Target, a tail fiber assembly protein from Klebsiella pneumoniae: MNELKYFISVDSASYVNGMFIAFNEQDEAKYKTQELIELSQSVFESVGPDSIYADGAVKQGAPRITQLDATQASAIQASLTDAAMQSISVLQLKLLAGRTLTDSEKNKLNTTLDYIDAVAAIDVNSAPDIIWPLCDDVG

Starting binder, a nanobody (VHH) of 115 residues: QVQLQESGGGLVQAGGSLRLSCAVSGITSSNANMYWYRQAPGKQRELVAIIPVLGSASYADSAKGRFTISRDNTKNTVYLQMDNLKPEDTAVYYCNASRGGRSYWGQGTQVTVSS

In silico complex, binder last:
Amino acid sequence: MNELKYFISVDSASYVNGMFIAFNEQDEAKYKTQELIELSQSVFESVGPDSIYADGAVKQGAPRITQLDATQASAIQASLTDAAMQSISVLQLKLLAGRTLTDSEKNKLNTTLDYIDAVAAIDVNSAPDIIWPLCDDVG
Amino acid sequence: QVQLQESGGGLVQAGGSLRLSCAVSGITSSNANMYWYRQAPGKQRELVAIIPVLGSASYADSAKGRFTISRDNTKNTVYLQMDNLKPEDTAVYYCNASRGGRSYWGQGTQVTVSS
Repeated sequence: MNELKYFISVDSASYVNGMFIAFNEQDEAKYKTQELIELSQSVFESVGPDSIYADGAVKQGAPRITQLDATQASAIQASLTDAAMQSISVLQLKLLAGRTLTDSEKNKLNTTLDYIDAVAAIDVNSAPDIIWPLCDDVG
Repeated sequence: QVQLQESGGGLVQAGGSLRLSCAVSGITSSNANMYWYRQAPGKQRELVAIIPVLGSASYADSAKGRFTISRDNTKNTVYLQMDNLKPEDTAVYYCNASRGGRSYWGQGTQVTVSS
């Protein structure tokens, strides 16, 4: 159909526990009757396993429920590290080229490095009871 | 880097079946919202199916009862099983993943259903 509508449900702790797309007006009416929360497409697409809904927005919550074993936890650890490294790769190149970073760039570099250190320090053998660090600038 | 690679498209007679595959690398597909879209010539791209990170798979009206989206976590691969295909299902089919405010697209696979 031409226009999709996007909805979520939340649990008592405000963690997202369901995601729904209304493909037609009947779906939309059903989801509104269930008092599901309507989101824009971009916000809906940002929802992940430990997302919470608060203050009219979807945010990354602390990791709470994982059906993870150590292997899956190790894969997440690697993925978070890779994404964080990618986010600062240009800053790394600037430093290697002898350029001066702005104050904002220095802050991002240091914040991201602190995050990488925290992710690397996680003991994946503690799965599923792992609390993952949060980083506002890493997707 | 995140990459999505579709395969399994081709030419099939009406009433036939195809299974499309979307091989995912650079992210874990079970932690992303996984979609199949399609785009027929001269038409806008439309969502066909979603298997969300949280909840059950769902389908556009044109696909309900005929298509099934599924995930194989051991292969990090998402599938679209398409049964009872019709000429109007002819399109380029695209896999999409969304996670962390980012959206990733494959290059697409052509499905052609002859009458």

The site centered on target residues V16 to N24, which include a short strand, and F44 to P49, where a helix runs into a loop. The binder's CDR2 lay against the strand, framework residues L47 and A60 met target F23, and CDR1 and CDR3 reached the helix and loop. Numbering is sequential along each chain, without an antibody scheme. All structures and binding outcomes were computed, and none was measured. Each round modified the best design so far, called the reference.

The first round combined L to R at position 54, S to E at position 98 and G to V at position 100, and the predicted result was a large loss of binding. In CDR2, L54 had packed against target V16, N17 and M19, while in CDR3, S98 had hydrogen-bonded to the backbone of target E45 and G100 had grazed target S46. The variant could not be placed reliably. Charges at a greasy patch and beside an acidic residue were both plausible causes.

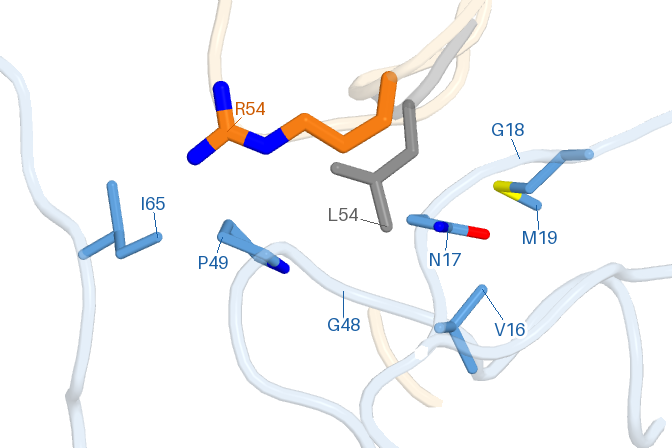
L to R at position 54 near target V16, N17 and M19, overlaid on the earlier pose, with the old side chain gray, the new one orange and target residues blue. Each close-up shows one of several predicted models, with close polar atoms joined by dashes; a bond that most other predictions lack is treated as absent in the text.

With S to N at position 58, the binder was predicted to perform better than the reference. This CDR2 serine had only brushed target F23, whereas the longer asparagine packed on target F20 and hydrogen-bonded to the backbone of target I21. Binder K64 also gained a salt bridge with target D27, although binder D61 neared the same acid, and binder N33 and S98 lost their hydrogen bonds. Better anchoring to the strand apparently outweighed these costs, and the variant became the reference.

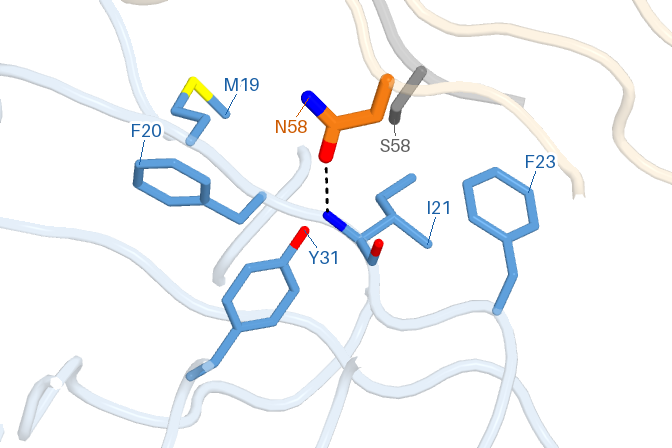
S to N at position 58, with target F20, I21 and F23.

Y to D at position 35 was flagged for a large predicted loss of affinity. Y35, in CDR1, had made only light contact with target I21, F44 and E45, yet the variant had no dependable pose. Aspartate probably suited neither the two hydrophobic neighbors nor the acidic one.

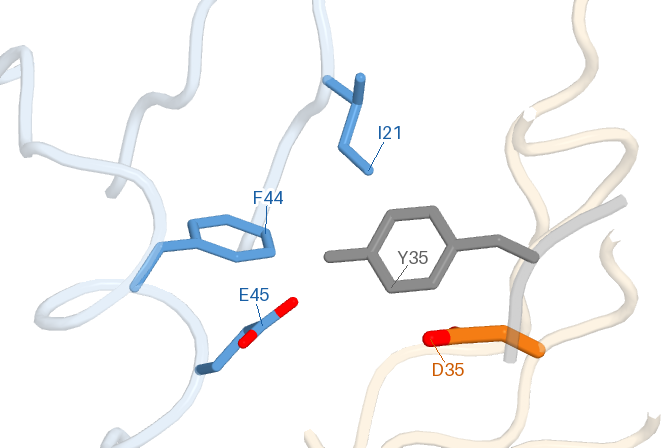
Y to D at position 35, with target I21, F44 and E45.

For P to L at position 52, the computed verdict was much poorer binding. P52 had rested on target M19, and with leucine no credible complex emerged. Both side chains are nonpolar, so the compact size of proline or its restraint of CDR2 may have been what mattered.

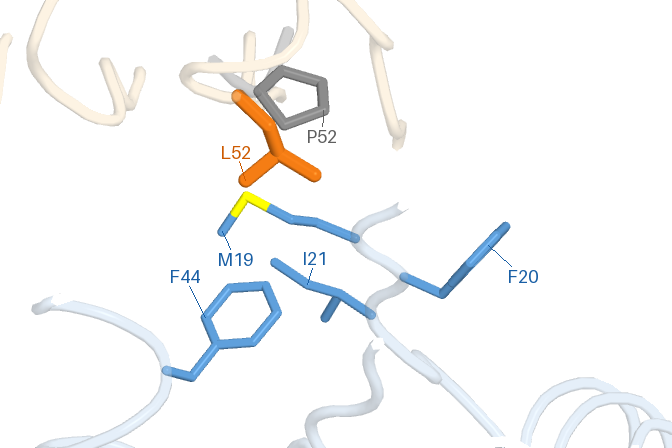
P to L at position 52, with target M19, F20 and I21.

In the variant with N to M at position 31, G to M at position 55 and S to G at position 98, the modelled association was far weaker than in the reference. N31 had skimmed target P49, G55 had skimmed target N17 and G18, and S98 had packed on target E45. Crowding at the strand or the missing serine could have contributed, but without a reliable pose the contacts could not tell.

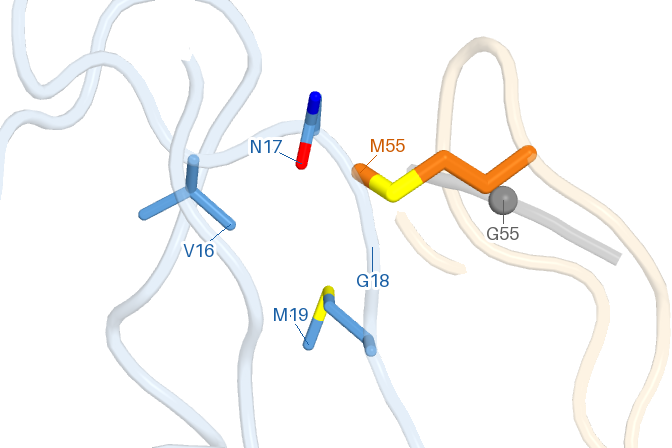
G to M at position 55, with target N17, G18 and M19.

The next round evaluated N to L at position 31, S to P at position 56 and A to P at position 57, and the resulting binder was predicted to be tighter than the reference. Locally little changed: position 31 still grazed target P49, position 56 grazed target M19, and position 57 made no lasting contact. However, binder N33 and S98 recovered their hydrogen bonds to the backbones of target V47 and E45. The prolines may have stiffened CDR2 in a useful shape, though no replacement was isolated. All three were carried forward.

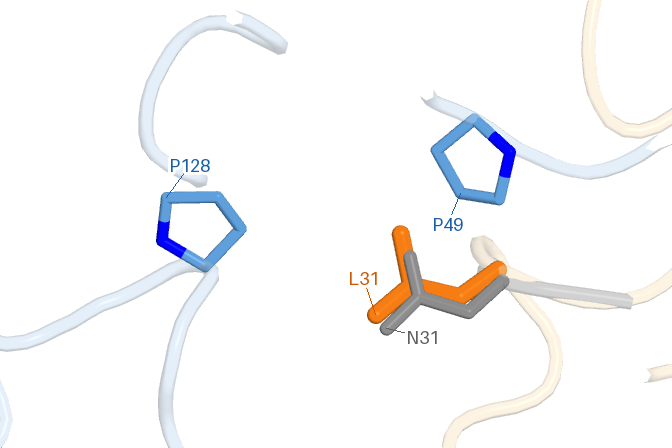
N to L at position 31 near target P49, with the old binder overlaid on the new pose.

The binding prediction for V to M at position 53 was essentially no change. Methionine covered target G48 and P49 as valine had, but the pose shifted. Binder P56 gained packing on target F20 and binder G101 a backbone hydrogen bond with target E45, while the N33 and S98 hydrogen bonds disappeared. The exchange seemed to balance, and valine stayed.

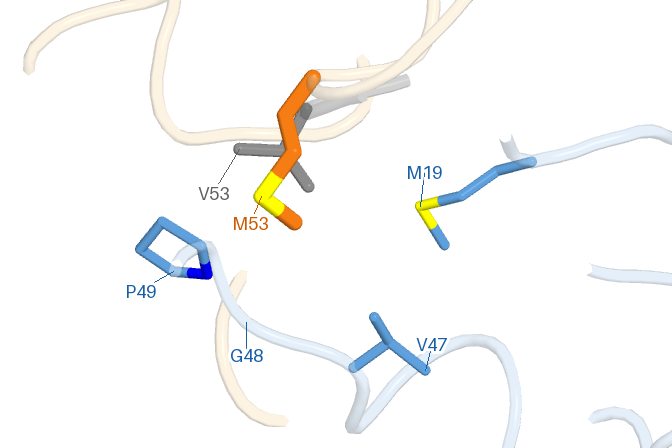
V to M at position 53, with target G48 and P49.

The variant with G to Y at position 101 was expected to perform on par with the reference. The ring turned a marginal CDR3 contact with target S46 into steady packing, but covering a small polar residue presumably offered little. It was not retained.

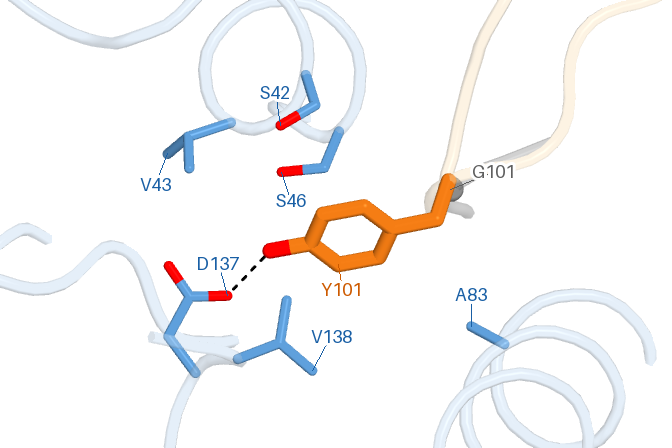
G to Y at position 101 near target S46, with the old binder overlaid on the new pose.

Together, L to I at position 54, P to I at position 56 and N to D at position 58 were flagged for a predicted loss of affinity. I54 kept the backbone hydrogen bond with target M19 but traded packing on V16 for P49, and I56 lost the faint M19 contact of proline. D58 still bonded to the backbone of target I21 but packed on F23 instead of F20. A new backbone bond between binder G26 and target W132 did not compensate. Poorer fit, a looser loop or the added charge could each have been responsible.

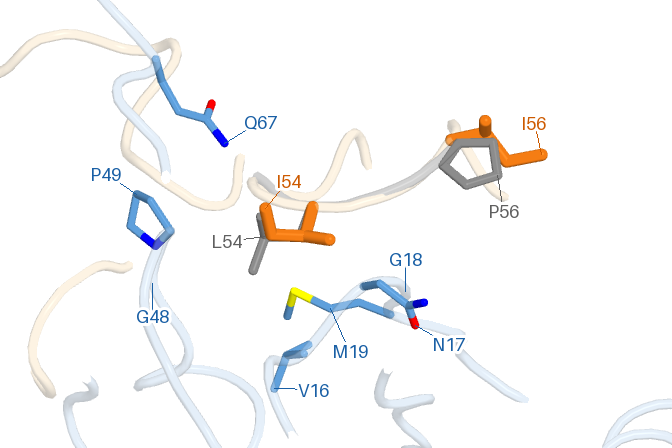
L to I at position 54 and P to I at position 56, with target V16, N17, M19 and P49.

For T to Y at position 28 with A to L at position 32, the computed verdict was improved binding. Neither CDR1 position had held a steady target contact. Y28 now reached Q72 on a target helix, while L32 still made none. Binder G100 gained a backbone hydrogen bond with target S46, and binder D61 no longer sat near target D27. The ring may have widened the interface and the leucine may have supported the loop, but their effects were not separated. This variant became the reference.

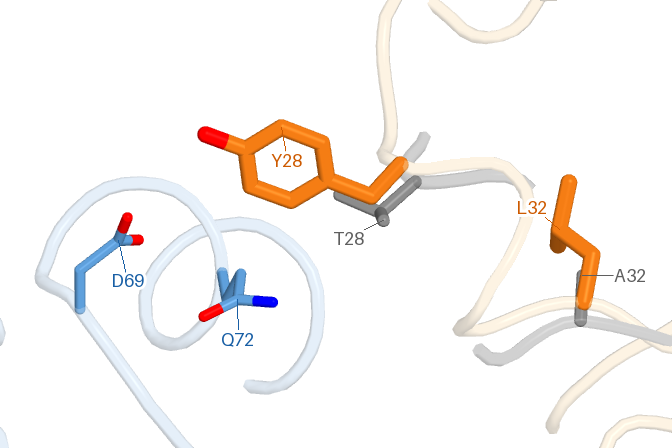
T to Y at position 28 and A to L at position 32 near target D69 and Q72, with the old binder overlaid on the new pose.

With Y to K at position 35 and R to M at position 102, the modelled association was far weaker than in the reference. K35 formed a salt bridge with target E45, where tyrosine had lightly touched F44 and E45. M102 lost the arginine's slight contacts with target D82 and Q86, and the G100 backbone bond broke. Since aspartate at position 35 had also fared badly, the site probably preferred an uncharged ring to either charge, although position 102 may have shared the blame.

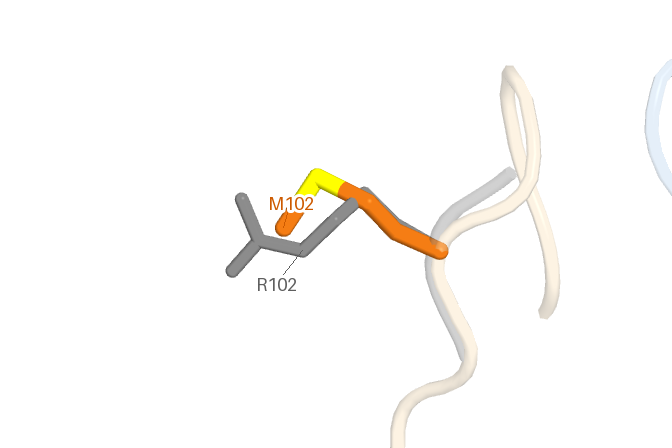
R to M at position 102, with the old binder overlaid on the new pose and no target residue close enough to draw.

The next round evaluated Y to N at position 28 and S to H at position 98, and the resulting binder was predicted to be looser than the reference. N28 packed on target A75 in place of Q72. H98 still lay against target E45 but lacked the serine's hydrogen bond, and the G100 bond was also lost. The bulkier histidine may have unsettled CDR3, or the smaller asparagine may have covered too little of the helix.

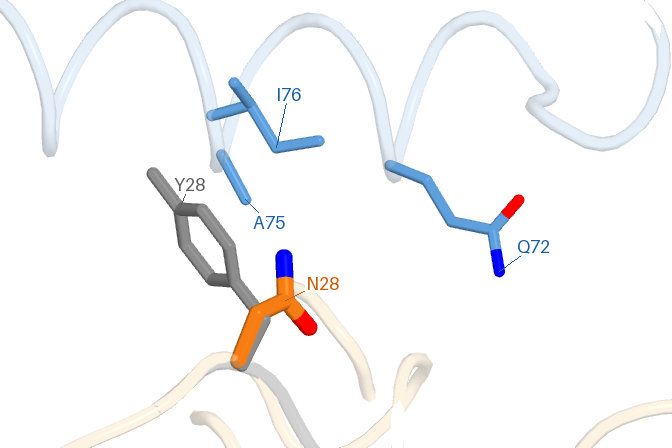
Y to N at position 28 near target Q72, A75 and I76, with the old binder overlaid on the new pose.

The binding prediction for Y to I at position 28 with V to P at position 53 was a large loss. I28 moved from target Q72 to A75, and P53 left target G48 and P49 for M19. In the shifted pose, binder N33 lost its M19 packing, both N33 and S98 lost their hydrogen bonds, and D61 again approached target D27. New contacts from binder L31 to target P49 and from Y35 to target E45 did not offset this. Proline may have distorted CDR2, though it was not tested alone.

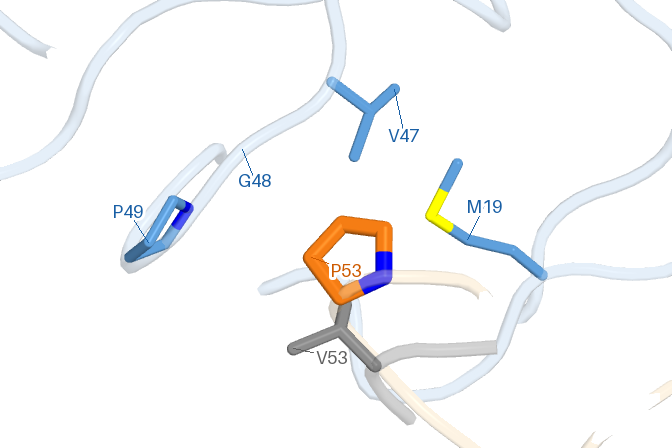
V to P at position 53, with target M19, G48 and P49.

The variant with G to Q at position 101 was expected to perform worse than the reference. Glutamine held no steady contact, where glycine had brushed target S46. Binder N33 lost its hold on target M19 and V47, Y28 slid from target Q72 to A75, and D61 neared target D27, while R99 gained packing on target G48. Tyrosine had been tolerated here in an earlier reference, so size alone was an unlikely explanation.

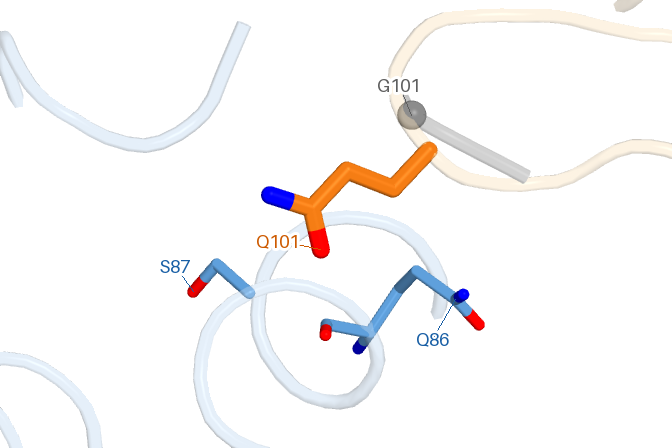
G to Q at position 101 near target Q86 and S87, with the old binder overlaid on the new pose.

Y to F at position 28 with R to T at position 102 was flagged as leaving predicted affinity about the same. F28 packed on target A75 instead of Q72, T102 gave up the faint contacts with target D82 and Q86, and binder D61 moved close to target D27. Unless the effects cancelled, neither the tyrosine hydroxyl nor the arginine was essential. The reference was kept.

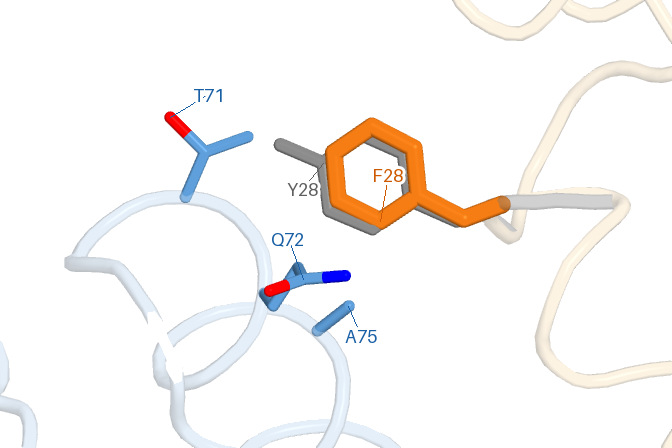
Y to F at position 28 near target Q72 and A75, with the old binder overlaid on the new pose.

For G to I at position 55, the computed verdict was much poorer binding. Isoleucine packed on target G18 and M19, where glycine had no steady contact, but binder L54 lost its backbone hydrogen bond with M19 and Y28 lost target Q72. A bulky residue here probably pried CDR2 from the strand, consistent with the earlier loss in the variant carrying methionine at this position.

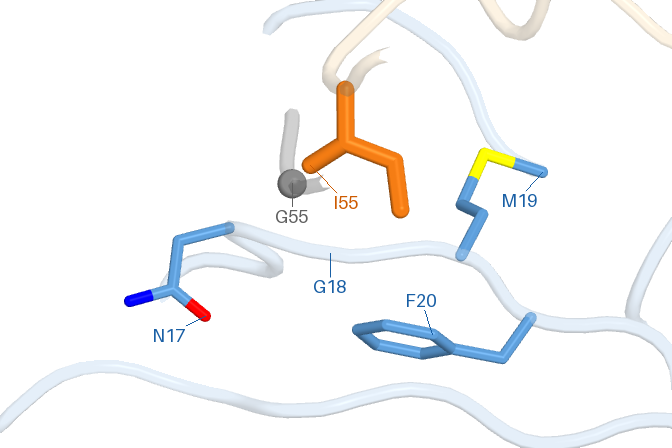
G to I at position 55, with target G18, M19 and F20.

The best design, predicted to bind far better than the start and modelled with a confident interface, carried the replacements Y28, L31, L32, P56, P57 and N58: QVQLQESGGGLVQAGGSLRLSCAVSGIYSSLLNMYWYRQAPGKQRELVAIIPVLGPPNYADSAKGRFTISRDNTKNTVYLQMDNLKPEDTAVYYCNASRGGRSYWGQGTQVTVSS

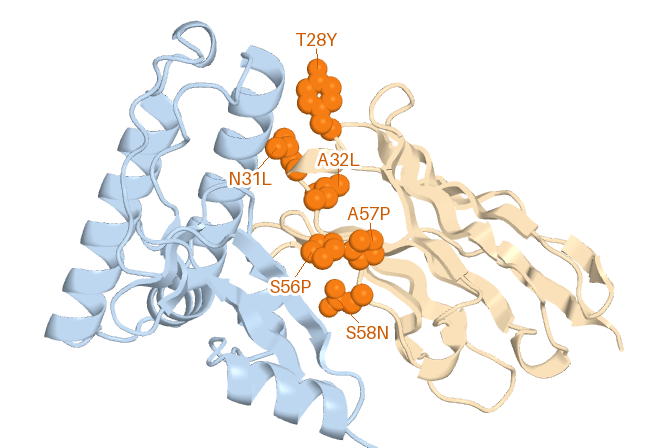
The final complex, with the target pale blue, the binder pale orange and side chains differing from the start as orange spheres.

The predictions favored a nonpolar binder core: L47, I50 and A60 against target L4, I21, F23 and F44, P52 on target M19, and V53 and L54 over target V16, G48 and P49. Around it lay hydrogen bonds to the target backbone, from the side chains of N33, N58 and S98 to V47, I21 and E45, and from the main chain of L54 and G100 to M19 and S46. At the edges, binder D61 and K64 paired with target N24 and D27, while I27, Y28 and L31 covered the helix bearing target Q72 and A75.

The models therefore favored proline at position 52, glycine at 55 and asparagine at 58, with valine or methionine at 53. On evidence from combined replacements, they also favored an aromatic ring at 28, leucine at 54, prolines at 56 and 57, and serine at 98. They disfavored charge at 35, bulk at 55, glutamine at 101 and, less certainly, proline at 53. Extra packing or a new salt bridge brought no predicted benefit when it came at the expense of the backbone hydrogen bonds of L54 or G100.